# Redesigning a nanobody against a DUF86 protein

An arginine sits on a helix of the DUF86 domain-containing protein from Brevundimonas sp., offering a positive charge beside a patch of greasy side chains. This protein is our target, and the binder is a nanobody. Every complex here is a model, and every binding outcome is predicted rather than measured.

Target sequence: MRYPPSERARDALLAMRENIGRAQGLVRTATALTLAEDWARLYAVVRCLEIISEASRRLSYEMLARHPDIDWRRLKDAGNVYRHVYDALDASLILNTVIEALPPLSRAVDAEISPPETS

Starting nanobody: QVQLQESGGGLVQAGGSLKLSCTASGLTSSIYALGWFRQIARKKREFVASISLSSGSTNYLDSVKGRFIISRDDAKNTLYLQMNSLKPEDTAVYYCAAISSLNFSTRSGSADYWGQGTQVTVSS

A model of the two together, with the target as the first chain:
């Protein structure tokens, strides 16, 4: 019934997993204050989020529908904002996004990379 | 820094009307919606109404549709909630809120920035 993702979708899922891990690593010891003071780290986190957003556009409607707890539309829309906004980056909000939004997204991504077998 | 300040709360008799105001400062291009939430005593905050900053589209909690009207004065960065036909069950602390495109969390019934709240009390 469920098949492995297409090559395009798999490449996107792997890019998402990699950049989720990078973003989580970049903030592991951060507070909102330390992240705000370290513009290079803040920009790196935002770039990870941008890549995650862009890669999510390559996922099939059927895959997205399996994970209705993820607001895929907001994820896709956020990438536009990340690409165009300089003076609106709120480090505490970026930190909260990584801490709160990425774990459930990571679980969805991992599930789709290695879907349950139908043995 | 996004700052939100509510005013206009108070005591009103059932069936009456009240208009809440929220002045907003420090809004950034990442804020795509403003709204009102309320906290009835000993309950979780609940969504009441929102307005999109780009389209002006509005959404309402079902129980307030037709009675409450959200509006915005773009020139003054002021959000309003006109509350008509008030009922005792509308008694709550009302919060102004802002929702950012930067946060794609799936947290239901939440916002990214909050005011301090204003008390609305509807007497029977």
């Amino acid at each position: 019934m469920r098949y492995p993702p297409s090559e395009r979708a798999r490449d996107a899922l792997l890019a998402m997993r990699e950049n989720i891990g990078r973003a989580q690593g970049l903030v592991r010891t951060a507070t909102a204050l330390t992240l705000a003071e370290d513009w290079a780290r803040l920009y790196a986190v935002v770039r990870c989020l941008e890549i995650i957003s862009e890669a999510s556009r390559r996922l099939s409607y059927e895959m997205l529908a399996r994970h209705p707890d993820i607001d895929w539309r907001r994820l896709k829309d956020a990438g536009n904002v990340y690409r165009h906004v300089y003076d609106a980056l709120d480090a505490s909000l970026i930190l909260n996004t990584v801490i709160e939004a990425l774990p459930p997204l990571s679980r969805a991504v991992d599930a789709e990379i290695s879907p349950p077998e139908t043995s | 820094q996004v700052q939100l300040q509510e005013s206009g709360g108070g005591l009103v008799q059932a069936g009456g009307s009240l208009k809440l105001s929220c002045t907003a400062s420090g809004l950034t291009s990442s804020i795509y919606a403003l709204g009102w939430f309320r906290q009835i005593a000993r309950k979780k905050r609940e969504f009441v109404a929102s307005i999109s900053l780009s389209s002006g589209s509005t959404n309402y909690l079902d129980s307030v549709k037709g009675r409450f009207i959200i509006s915005r004065d773009d020139a003054k960065n002021t959000l309003y909630l006109q509350m008509n036909s008030l009922k005792p069950e509308d008694t709550a602390v009302y919060y102004c809120a802002a929702i950012s495109s930067l946060n794609f969390s799936t947290r239901s019934g939440s916002a990214d920035y909050w005011g301090q709240g204003t008390q609305v009390t509807v007497s029977s």

Numbering runs sequentially along each chain, not by an antibody scheme, which makes that arginine R74. Substitutions are always in the nanobody, and each mutant is built from and compared with the running best, initially the starting design.

1. Q: Y32 in CDR1 hydrogen-bonds to target R74. N103 in CDR3 bonds to R74 through its backbone, and also to target T97. Do Y32T and N103E together hurt or help predicted binding? A: They hurt, and the model cannot place the mutant reliably. Threonine may be too short to reach R74, or glutamate may suit 103 poorly; the pair leaves this open.

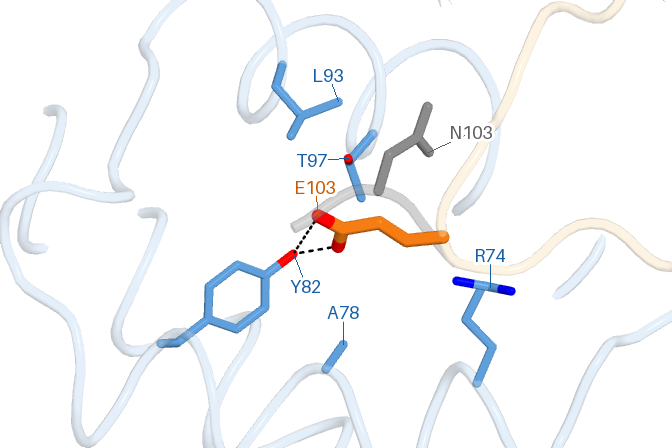
N103E near target R74, A78, Y82, L93 and T97, with the old side chain gray, the new one orange and target residues blue. In every panel, a dashed line is a polar contact in that particular model; only those that persist from model to model count as bonds in the text.

2. Q: Could Y32D alone, replacing the tyrosine that hydrogen-bonds to target R74, boost predicted affinity? A: Yes, it likely does, and it joins the running best. D32 forms a salt bridge with R74. Pairing opposite charges apparently outweighs the loss of S105's backbone bond to R74 and T106's contact with target I70.

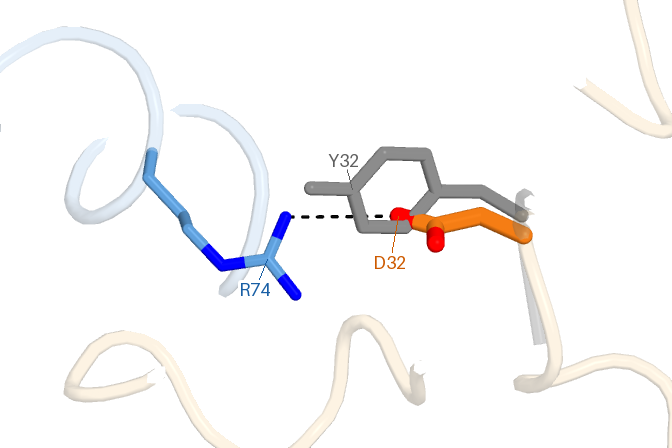
Y32D beside target R74.

3. Q: D32 pairs with target R74, and D112 in CDR3 rests against target L93. With D32K and D112R, would the modelled grip loosen? A: Yes, greatly, and no dependable pose emerges. Lysine facing arginine probably turns attraction into repulsion, though either charge reversal could be responsible.

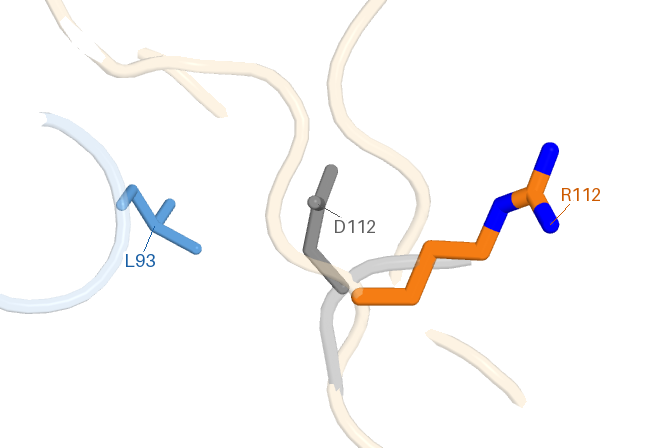
D112R near target L93, overlaid on the earlier design's pose.

4. Q: D32 holds the salt bridge, while S101 in CDR3 grazes target R74, A78 and V81. Do D32E and S101D hurt or help predicted binding? A: They hurt badly, leaving the binder's position uncertain. Glutamate keeps the charge but may overreach, while D101 could be repelled by nearby target D77. Neither substitution is tested alone.

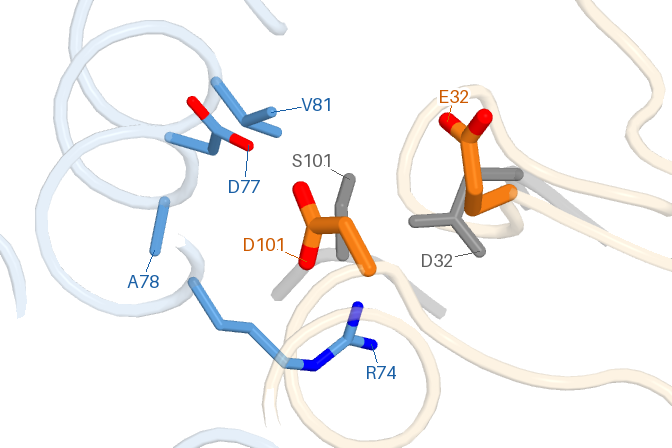
S101D and D32E overlaid on the earlier pose, with target R74, D77, A78 and V81.

5. Q: N103 touches target L93, hydrogen-bonds to T97 and meets R74 through its backbone. Could N103F raise predicted affinity? A: No, it likely lowers it sharply, and the model finds no convincing arrangement. Phenylalanine has no polar group to offer T97, and its ring may be too large here.

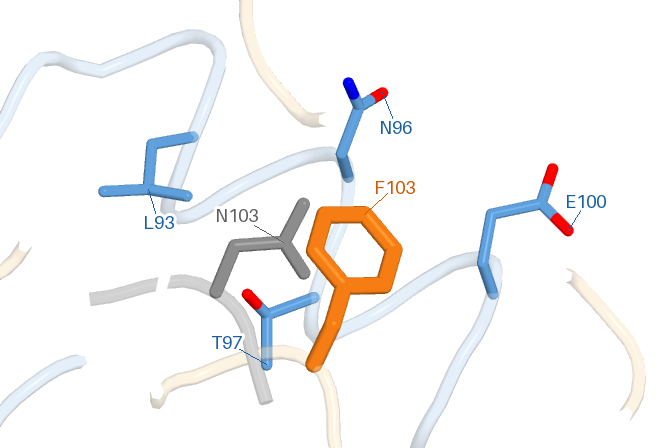
N103F among target L93, N96, T97 and E100.

6. Q: D112 leans on target L93. Would a D112S mutant lose grip in the model? A: Yes, by a wide margin, with no trustworthy pose. The L93 contact alone doesn't explain so large an effect. Aspartate's charge or shape may help support the loop.

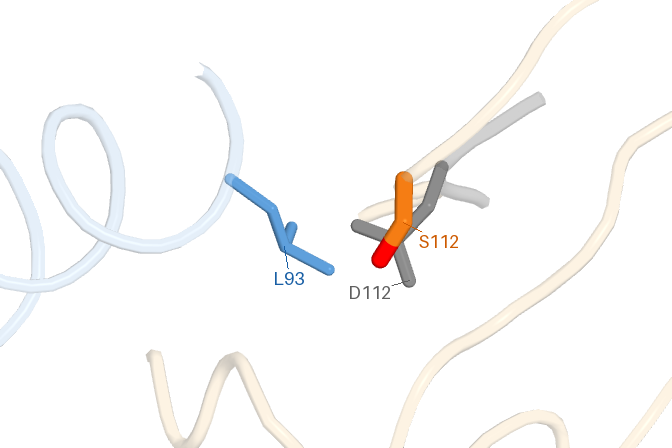
D112S beside target L93.

7. Q: T28 in CDR1 sits against target A88. Does T28S hurt or help predicted binding? A: Neither, so T28 stays. Serine touches target D87 instead, and S105 gains a hydrogen bond to target E100. Threonine's extra methyl group seems to matter little at this edge of the site.

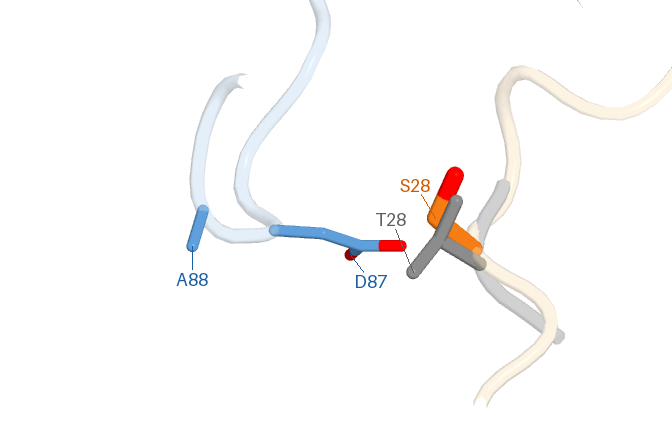
T28S near target D87 and A88.

8. Q: S55 in CDR2 has no lasting contact with the target, while S105 in CDR3 touches target E100 and A101. Could S55D with S105A boost predicted affinity? A: Yes, greatly, and both enter the running best. D55 still has no stable partner, and A105 rests on A101. The binder shifts: F104 gains contact with target D71 and L105, including a backbone-to-backbone hydrogen bond with D71. Meanwhile, T28 leaves target A88, and binder L102 loses target L93 and its backbone bond to Y82. Alanine may let CDR3 settle more snugly, but the credit belongs to the pair.

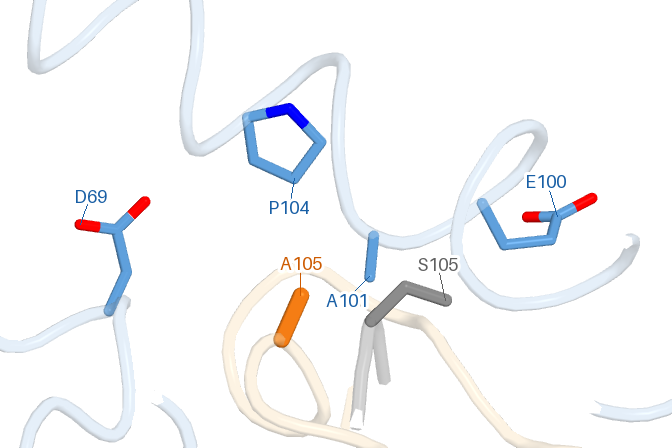
S105A with target D69, E100, A101 and P104, the old binder overlaid on the new pose.

9. Q: In CDR3, I99 brushes target R74, while F104 nestles among target D71, R74, L75, T97, A101 and L105. Would I99Y with F104Y weaken the predicted grip? A: Yes, severely, and the mutant has no clear docking position. Tyrosine at 104 may push a hydroxyl into a largely greasy pocket, though the bulkier residue at 99 could also interfere.

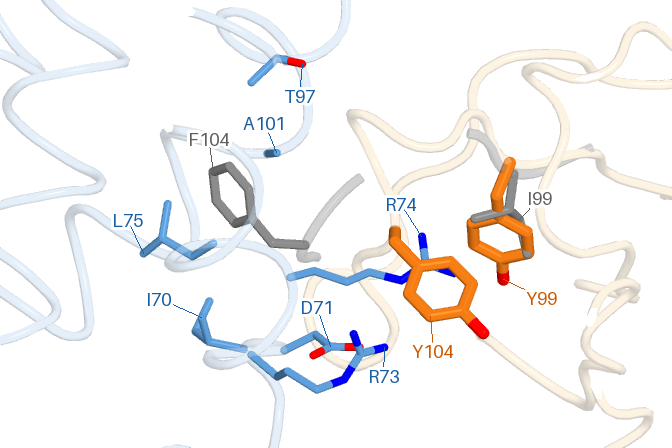
F104Y and I99Y overlaid on the earlier pose, with target I70, D71, R73, R74, L75, T97 and A101.

10. Q: With I99 again skimming target R74 and F104 in its pocket, do I99N and F104V hurt or help predicted binding? A: They hurt badly. N99 makes no steady contact. V104 touches target L75, T97 and A101 and bonds to T97 through its backbone, but loses D71, R74 and L105. The binder shifts, bringing its L102 back to a backbone bond with target Y82 while S108 and S110 lose their contacts. Valine probably underfills the pocket, although I99N may contribute.

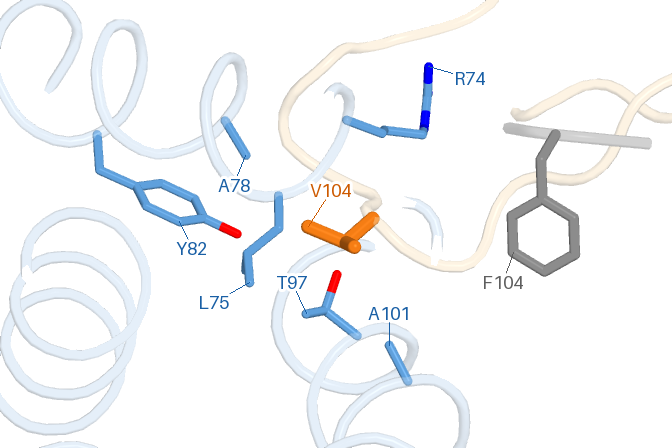
F104V with target R74, L75, A78, Y82, T97 and A101, the old binder overlaid on the new pose.

11. Q: T106 in CDR3 now has no consistent target partner. Could T106I improve predicted affinity? A: Yes, it likely does, and it is carried forward. I106 packs against target R74. Arginine has a hydrocarbon stem beneath its charged tip, which plausibly suits the larger, nonpolar isoleucine.

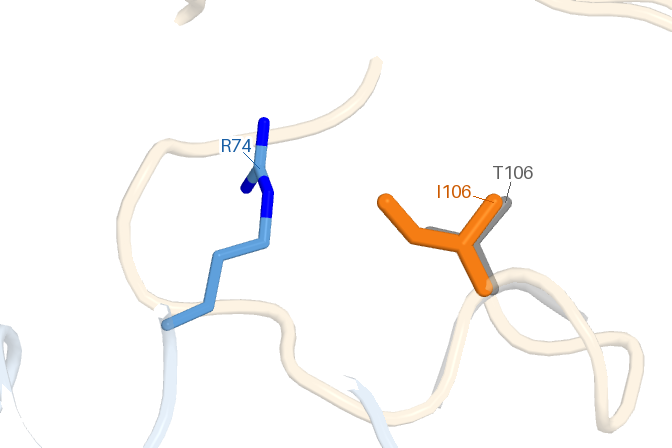
T106I beside target R74.

12. Q: In the current running best, N103's contact is its backbone bond to target R74. Would N103F loosen the modelled grip in this setting? A: Yes, drastically, again without a reliable pose. There is no T97 bond to lose this time, which points toward bulk or loop shape as the problem.

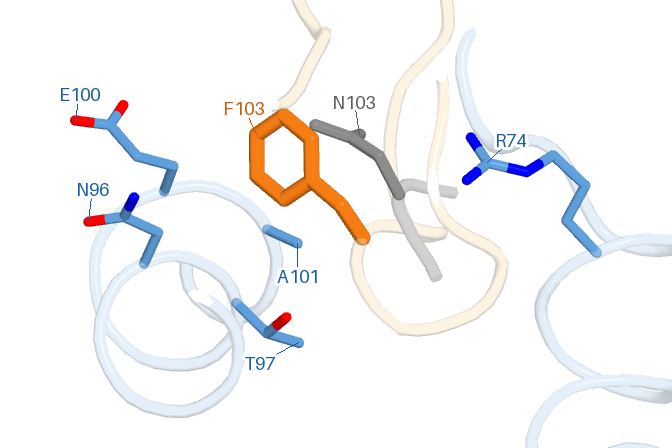
N103F among target R74, N96, T97, E100 and A101.

13. Q: F104 touches target R74, L75, T97, A101 and L105, and its backbone bonds to D71. Does F104V alone hurt or help predicted binding? A: It hurts badly. Valine keeps the D71 bond and still meets R74 and L75, but no longer reaches T97, A101 or L105. Spanning the pocket appears to matter even when the backbone stays attached.

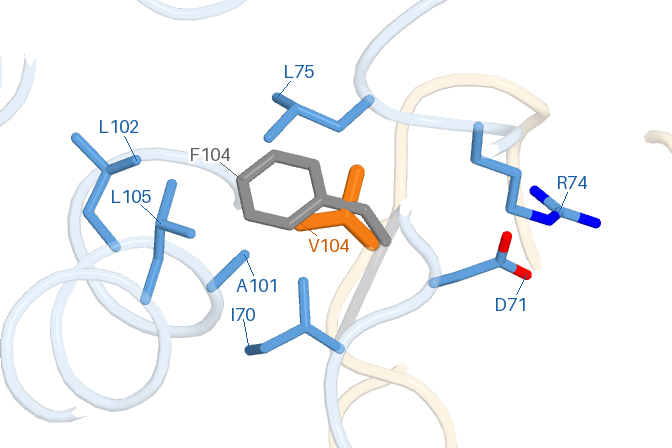
F104V among target I70, D71, R74, L75, A101, L102 and L105.

14. Q: In CDR3, L102 lies against target A78, V81 and Y82, and Y113 against target L93. Could L102E with Y113F strengthen predicted binding? A: No, it likely weakens it greatly, and the pose becomes unreliable. Placing a charge on a hydrophobic patch is the likelier cost, but the loss of Y113's hydroxyl is not tested separately.

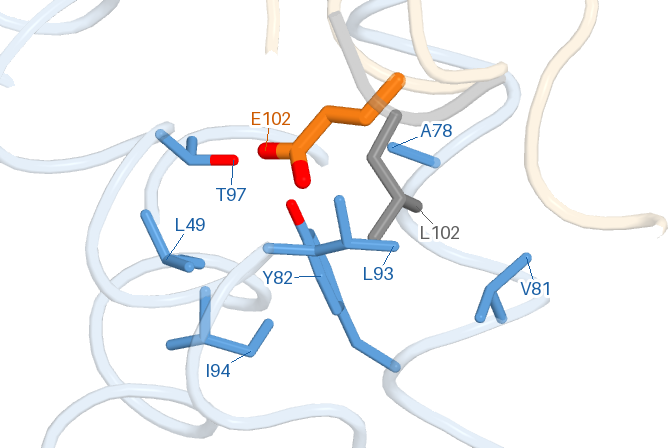
L102E overlaid on the earlier pose, with target L49, A78, V81, Y82, L93, I94 and T97.

15. Q: S101 only grazes target R74, while N103 bonds to it through the backbone. Would an S101L, N103Y mutant lose its predicted grip? A: Yes, the loss is large, and the model cannot settle on a complex. Tyrosine may crowd position 103 as phenylalanine seems to, and leucine adds bulk of uncertain effect.

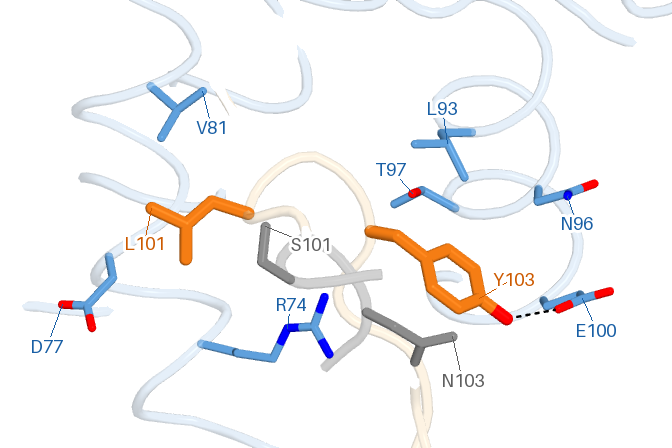
S101L and N103Y with target R74, D77, V81, L93, N96, T97 and E100.

16. Q: F104 spans the pocket lined by target R74, L75, T97, A101 and L105. Does F104L hurt or help predicted binding? A: It hurts severely, with no credible placement of the binder. Leucine is also hydrophobic, so the pocket probably needs the length and flatness of the ring as well.

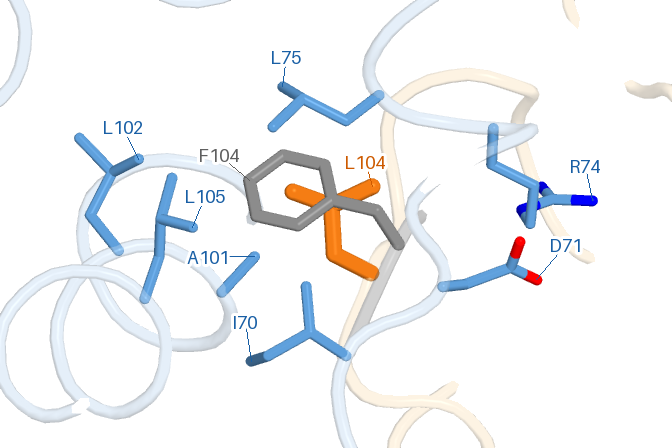
F104L among target I70, D71, R74, L75, A101, L102 and L105.

17. Q: D112 now hydrogen-bonds to target N96 as well as touching L93. Could D112A boost predicted affinity? A: No, it likely reduces it. Alanine scarcely reaches either residue, S100 loses contact with L93, and N103 loses its backbone bond to target R74. Together with the serine result, this suggests that aspartate helps hold CDR3 in position.

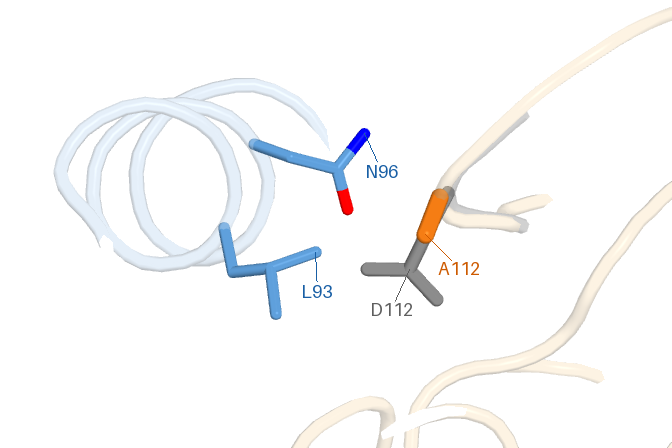
D112A near target L93 and N96.

The overall best design carries Y32D, S55D, S105A and T106I. It is predicted to bind far better than the starting nanobody, and its interface is modelled with confidence.

Final nanobody: QVQLQESGGGLVQAGGSLKLSCTASGLTSSIDALGWFRQIARKKREFVASISLSDGSTNYLDSVKGRFIISRDDAKNTLYLQMNSLKPEDTAVYYCAAISSLNFAIRSGSADYWGQGTQVTVSS

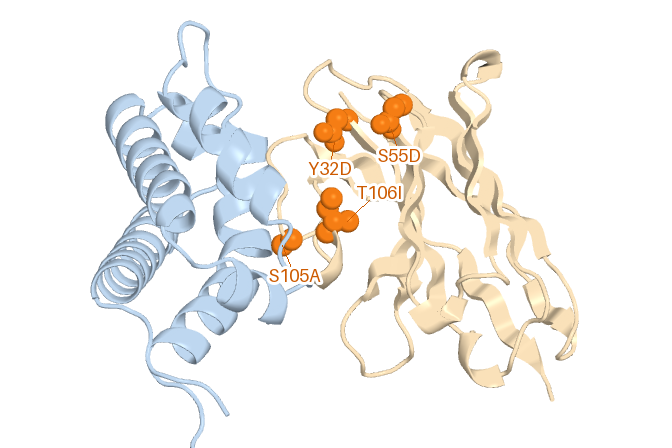
The final complex, with the target pale blue, the binder pale orange and side chains that differ from the start as orange spheres.

So what does this target want? The predictions favor a binder that engages target R74 in several ways: aspartate at 32 for its charge, isoleucine at 106 against its side chain, and backbone hydrogen bonds from S100 and N103.

They also favor phenylalanine at 104, filling the pocket by target L75, T97, A101 and L105 while its backbone bonds to D71. Aspartate is preferred at 112, beside target L93 and N96. Binder L102 covers the hydrophobic patch at target A78, V81 and Y82, though it is only challenged in a double mutant. Likewise, A105 and D55 are supported only as a pair. Position 28 accepts threonine or serine.

The models argue against smaller aliphatic side chains at 104, an aromatic ring at 103, and trimming D112 to serine or alanine. Double mutants suggest, less firmly, avoiding a positive charge at 32, a negative charge at 102, a hydroxyl on the ring at 104, and anything larger than serine at 101.